The surface covered by this binder lies on the bacterial addiction module antidote protein of the HigA family. Helices and neighbouring loops there present a hydrophobic patch of valine, isoleucine, methionine and phenylalanine, together with several acidic side chains.

Target sequence: MEREMPPVHPGAVLREDILKEMKLSITKAADGLAVSRKQLSEVVNEVSAISAEMAVRLENGFGVSAEFWLDMQKKYDIWKVKQSGRAGNVRRMHSAEPAA

Starting minibinder, 66 residues: MSARERLRDILERRGKLGAEFIIRYLKEHEGVSTLEELFAAAAEYGISRDDFSDEEIEAIDEFLND

Here is the predicted structure of the unmutated complex.
Amino acid sequence: MEREMPPVHPGAVLREDILKEMKLSITKAADGLAVSRKQLSEVVNEVSAISAEMAVRLENGFGVSAEFWLDMQKKYDIWKVKQSGRAGNVRRMHSAEPAA
Amino acid sequence: MSARERLRDILERRGKLGAEFIIRYLKEHEGVSTLEELFAAAAEYGISRDDFSDEEIEAIDEFLND
């Protein structure tokens, strides 16, 4: 675990720093956000990504900008791909700046 | 009471929990450490220094120095 600290998953922020702090159950939060309990549960358990629509619902419901939610998700998703090595089989096709 | 909890309490009472989240994230995960850095980074999220009272700014500054 020496290379990078993982960025926080936005579902963990929603679960720990909003729902838990406000003492909102997933059922009550999902009702207020007008989404299914299953959909919200998958986000807070870090199974599903925050979509643009969910990000807007979170902005309307909790005052945290949609752009902020999507930036957290973007950073996590990029890190996860790089950690996995899954997209490393790509041929470089551009003029390179010096690598370091 | 920690600086984080004090900041949350002040901003929650004024309907600014969204701002509290963004401020905390920027400190903890982006290395923001001063008010100037904070508001430069937060501007794209719709957060301006002018949105906060002097008391709120003091609480934010305490949190950033914690």

All structures and binding effects here were computed, not measured. Each round altered the baseline, meaning the best design so far.

In round 1, I22->D in binder helix 2 registered a drop in predicted affinity. Neither design could be placed reliably on the target, so contacts could not explain the drop.

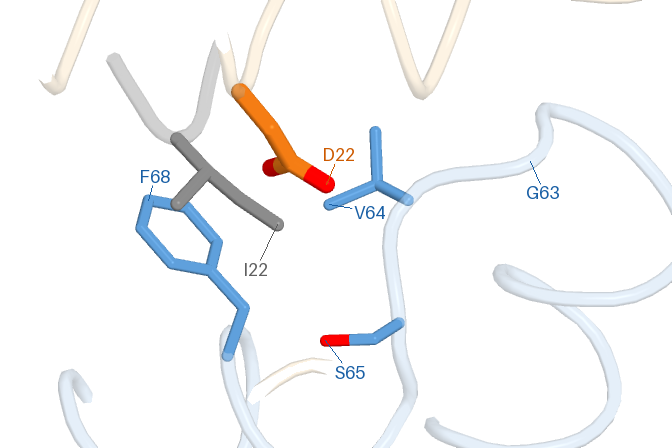
Binder I22->D near target V64, S65 and F68, with the old side chain gray, the new one orange and target residues blue. Only one of the repeated predictions is pictured each time, with dashes for its possible hydrogen bonds; the description keeps to bonds found in a majority of the models.

In round 2, the likely effect of R8->N in helix 1 was binding of about the same strength. The side chain became shorter and neutral, and the binder's placement stayed uncertain.

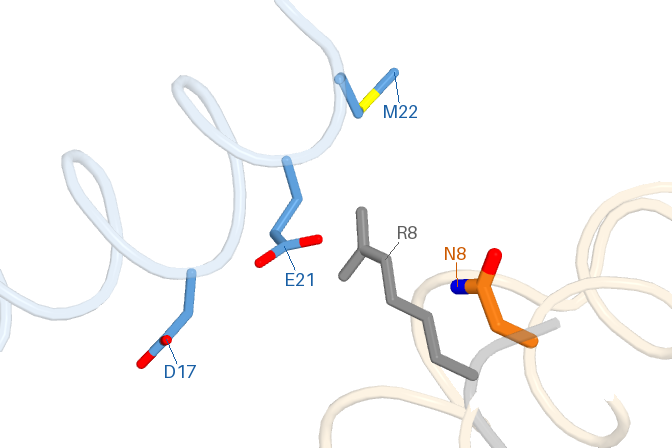
Binder R8->N with target D17, E21 and M22.

In round 3, I read Y45->K in helix 3 as a predicted loss for binding. An aromatic ring gave way to a flexible, charged chain, with no dependable complex to show why that mattered.

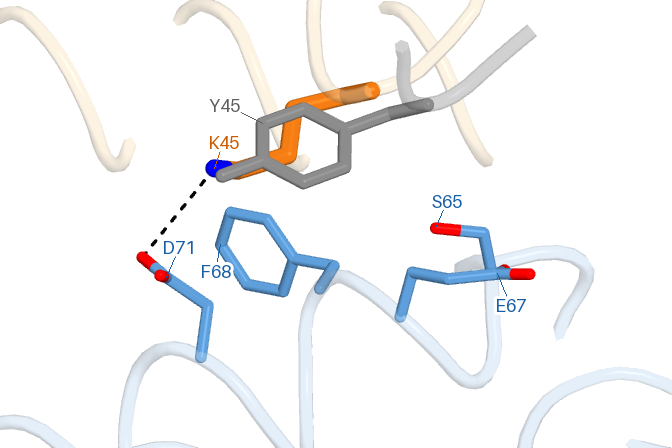
Binder Y45->K with target E67, F68 and D71.

With I22->Q in round 4, binding was expected to be essentially untouched. Neutral glutamine may have been easier to accommodate than charged aspartate, though the binding geometry remained unresolved.

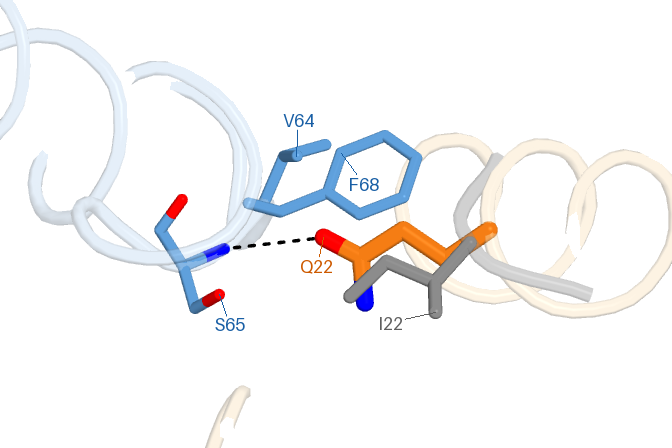
Binder I22->Q with target V64, S65 and F68.

In round 5, F21->H in helix 2 came out flat in predicted affinity. The smaller, more polar ring yielded no trustworthy contacts, and the starting design remained the baseline.

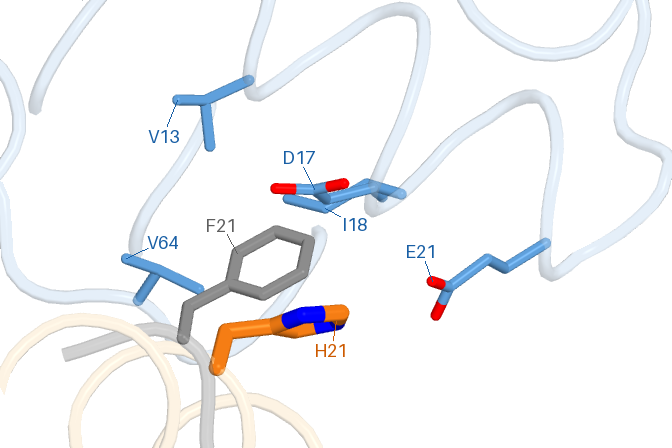
Binder F21->H with target D17, I18 and V64.

In round 6, the predicted effect of E20->Y in helix 2 was much stronger binding. The binder now had a well-defined position, with its Y20 lying against target E21 and hydrogen bonding to it. Glutamate had probably been repelled by that carboxylate, whereas tyrosine offered a broad ring and a hydrogen bond donor. This design became the baseline.

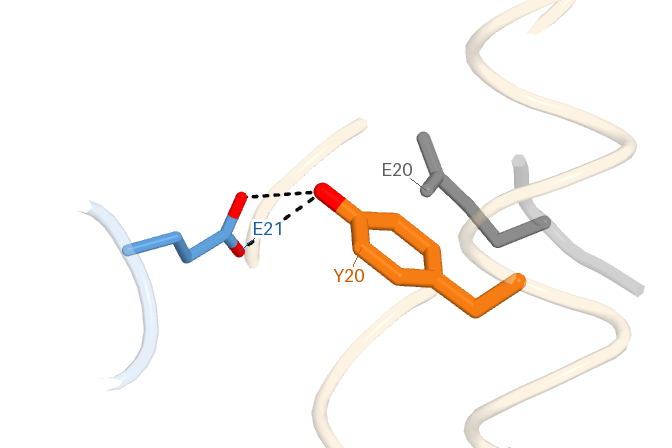
Binder E20->Y with target E21.

In round 7, I took E44->K in helix 3 to be a gain for modelled binding. Binder E44 had sat close to the similarly charged target D71. Lysine formed a salt bridge there instead, and binder Y45 also settled against D71. Turning repulsion into attraction plausibly explained the gain, and K44 was kept.

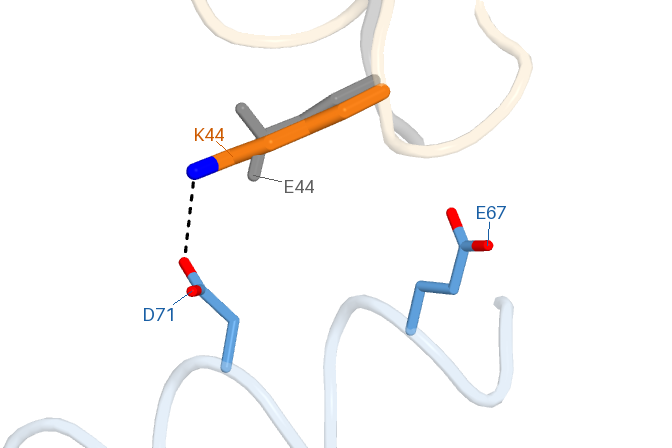
Binder E44->K with target E67 and D71.

With Y25->F in helix 2 and K44->L made together in round 8, binding was expected to improve. Binder F25 retained the tyrosine's contacts with target V13, F68 and M72 and added V8, a nonpolar group well suited to a ring without a hydroxyl. Binder L44 rested against target D71 in place of the salt bridge. Elsewhere, binder Y45 gained a backbone hydrogen bond to target S65, while binder E30 lost its salt bridge to target K75. Both substitutions were carried forward, and neither could be credited alone.

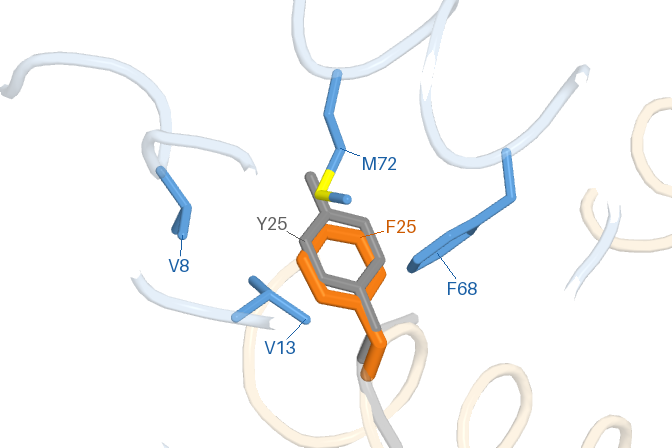
Binder Y25->F with target V8, V13, F68 and M72.

In round 9, G18->T and R24->N in helix 2 sent predicted affinity sharply down. Binder G18 had only grazed target F62, G63 and V64, while binder R24 had formed salt bridges with target D17 and E21. The variant could no longer be positioned with confidence. Crowding by threonine, loss of the arginine's charge, or both might have been responsible, and the pair was dropped.

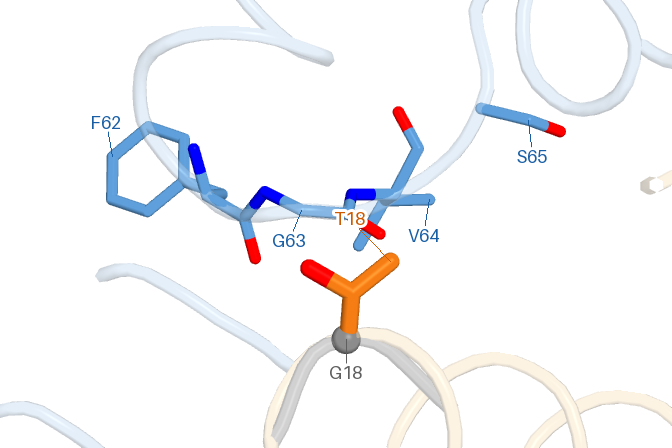
Binder G18->T, laid onto the earlier design's pose, with target F62, G63 and V64.

In round 10, the computed effect of I22->Y was much weaker binding. Isoleucine had fitted against target V64 and F68, but tyrosine kept only F68. Binder H29 and L44 also lost their packing with target V8 and D71, respectively, and binder Y45 lost its bond to target S65. Such scattered losses suggested that the bulky ring disturbed the seating of both helices. I22 stayed.

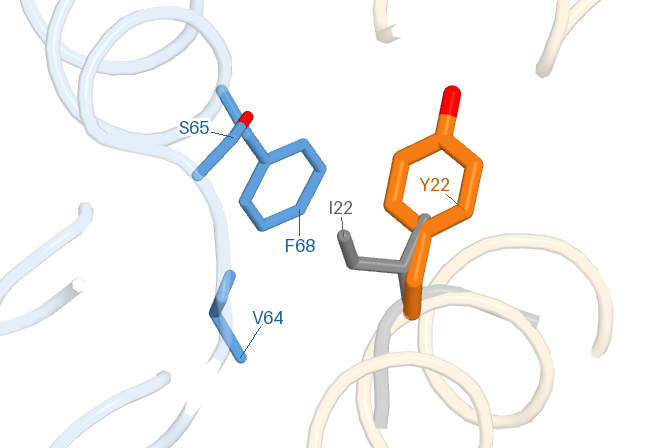
Binder I22->Y with target V64, S65 and F68.

In round 11, I saw F21->Y as a non-event for predicted binding. Phenylalanine had touched target D17, I18, M22 and V64. Tyrosine kept I18 and V64 and hydrogen bonded to target E21, while binder Y20 lost its own bond to that residue. The exchange apparently balanced out, and F21 was retained.

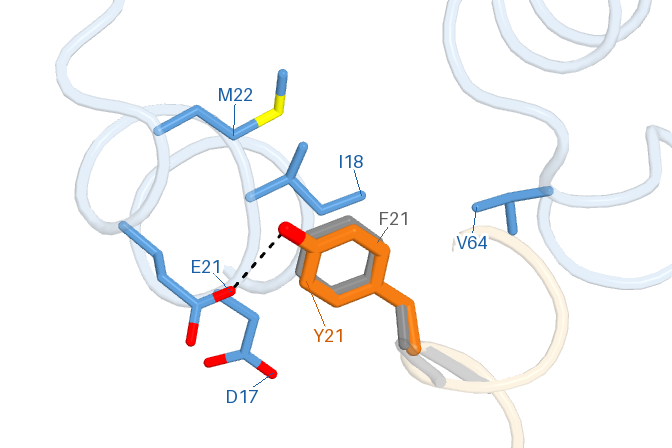
Binder F21->Y with target I18, E21 and V64.

With Y45->W in round 12, binding was expected to change little. Like tyrosine, tryptophan lay against target E67 and F68 and hydrogen bonded to D71, although it lost the packing with D71 and the backbone bond to S65. Binder F25 also eased away from target V8, and binder L44 from target D71. An aromatic hydrogen bond donor seemed sufficient here, and the baseline stood.

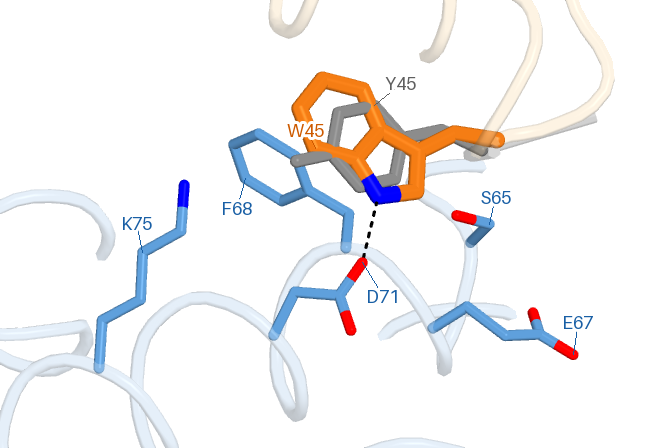
Binder Y45->W with target E67, F68 and D71.

In round 13, R8->Y registered a rise in predicted affinity. Arginine had both leaned on target E21 and formed a salt bridge with it, whereas tyrosine kept only the packing. Binder L44 lost its packing with target D71, and binder Y45 its backbone bond to target S65. These contacts did not explain the gain, though a stiffer side chain may have cost less to immobilize. Y8 joined the baseline.

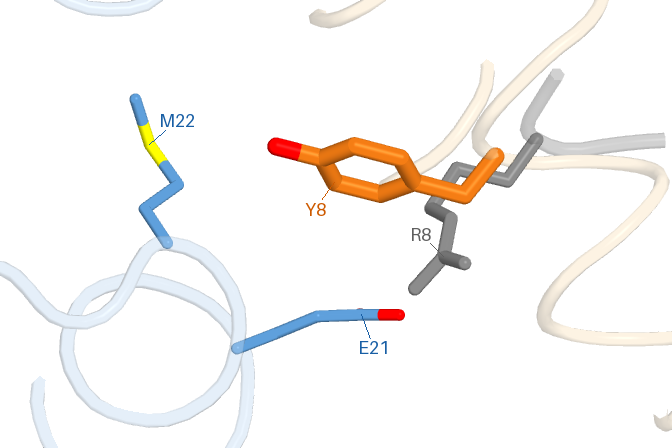
Binder R8->Y with target E21 and M22.

In round 14, the modelled effect of Y8->G was far weaker binding. Glycine made no lasting contact with the target, and binder Y20 also stopped packing against target E21. Removing the ring probably deprived that region of support, and glycine may have loosened helix 1 as well. Y8 was kept.

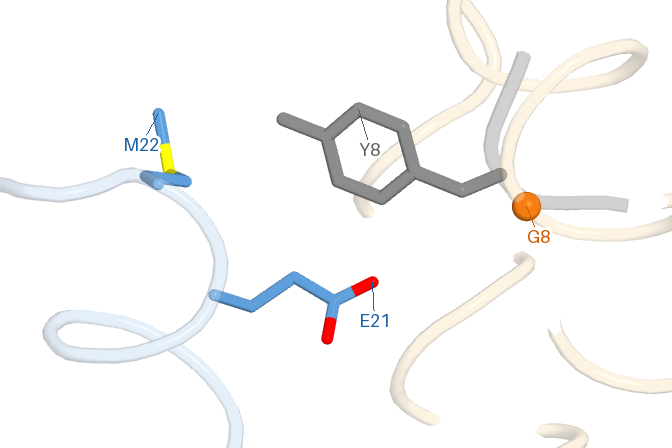
Binder Y8->G with target E21 and M22.

In round 15, I read F21->L with L44->M as a large predicted loss. Binder L21 still met target D17 and I18 but no longer reached M22 or V64. Binder L17 lost target M22, and binder Y20 lost its packing and hydrogen bond with target E21. At binder position 44, leucine had merely brushed target E67, and methionine brushed E67 and D71. The contacts pointed toward position 21, but neither substitution was tested alone. Both were discarded.

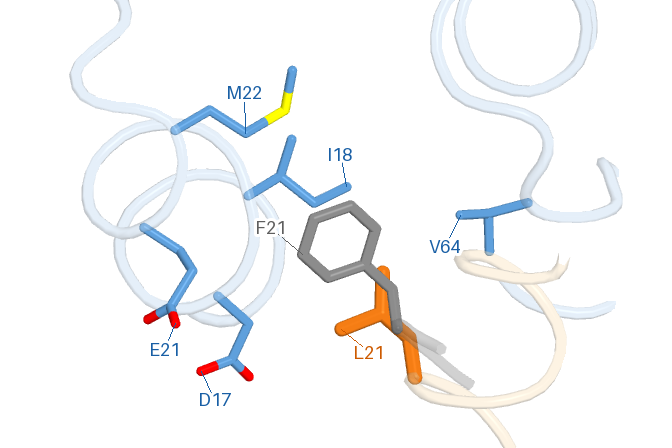
Binder F21->L with target D17, I18, M22 and V64.

With H29->F in helix 2 and Y45->K in round 16, binding was expected to be severely compromised. Binder H29 had touched target V8, while binder Y45 had covered target E67, F68 and D71 and hydrogen bonded to D71. The variant had no reliable placement. Y45->K had also fared worse alone in round 3, making it a suspect, though H29->F could have contributed. Neither was adopted.

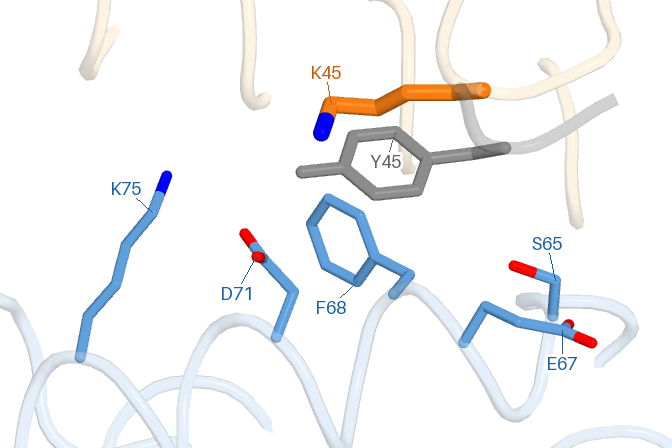
Binder Y45->K with target E67, F68 and D71.

The best design overall came from round 13 and was predicted to bind far better than the start. It carried R8->Y, E20->Y, Y25->F and E44->L, the last by way of lysine.

Final sequence: MSARERLYDILERRGKLGAYFIIRFLKEHEGVSTLEELFAAAALYGISRDDFSDEEIEAIDEFLND

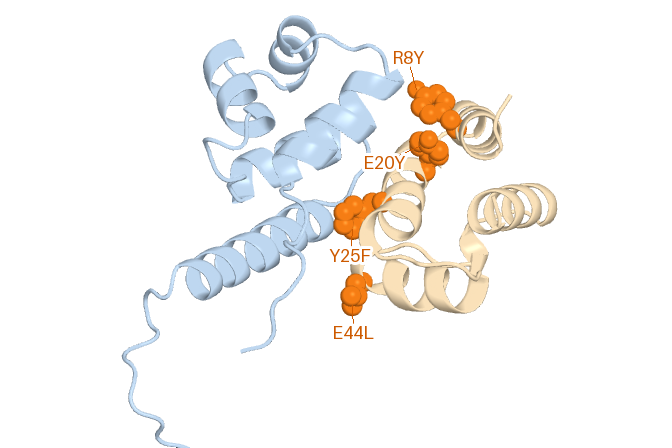
The final complex, with the target pale blue, the binder pale orange and side chains differing from the start as orange spheres.

Taken together, the predictions favored a binder whose helix 2 laid nonpolar side chains across the hydrophobic patch. That meant phenylalanine or tyrosine at 21 against target I18 and V64, isoleucine at 22 against target V64 and F68, and phenylalanine at 25 against target V8, V13, F68 and M72. Binder L17 and H29 extended this face to target M22 and V8, respectively.

Around the acidic residues, they favored tyrosines at binder positions 8 and 20 against target E21, accompanied by salt bridges from binder R4 to target E21 and from binder R24 to target D17 and E21. Near target D71, they preferred an aromatic hydrogen bond donor at binder position 45 and a nonacidic residue at 44. They disfavored glutamate at binder positions 20 and 44, aspartate or tyrosine at 22, glycine at 8 and lysine at 45. Less certainly, because the substitutions came in pairs, they also argued against enlarging binder G18, removing the charge of R24 or replacing F21 with leucine.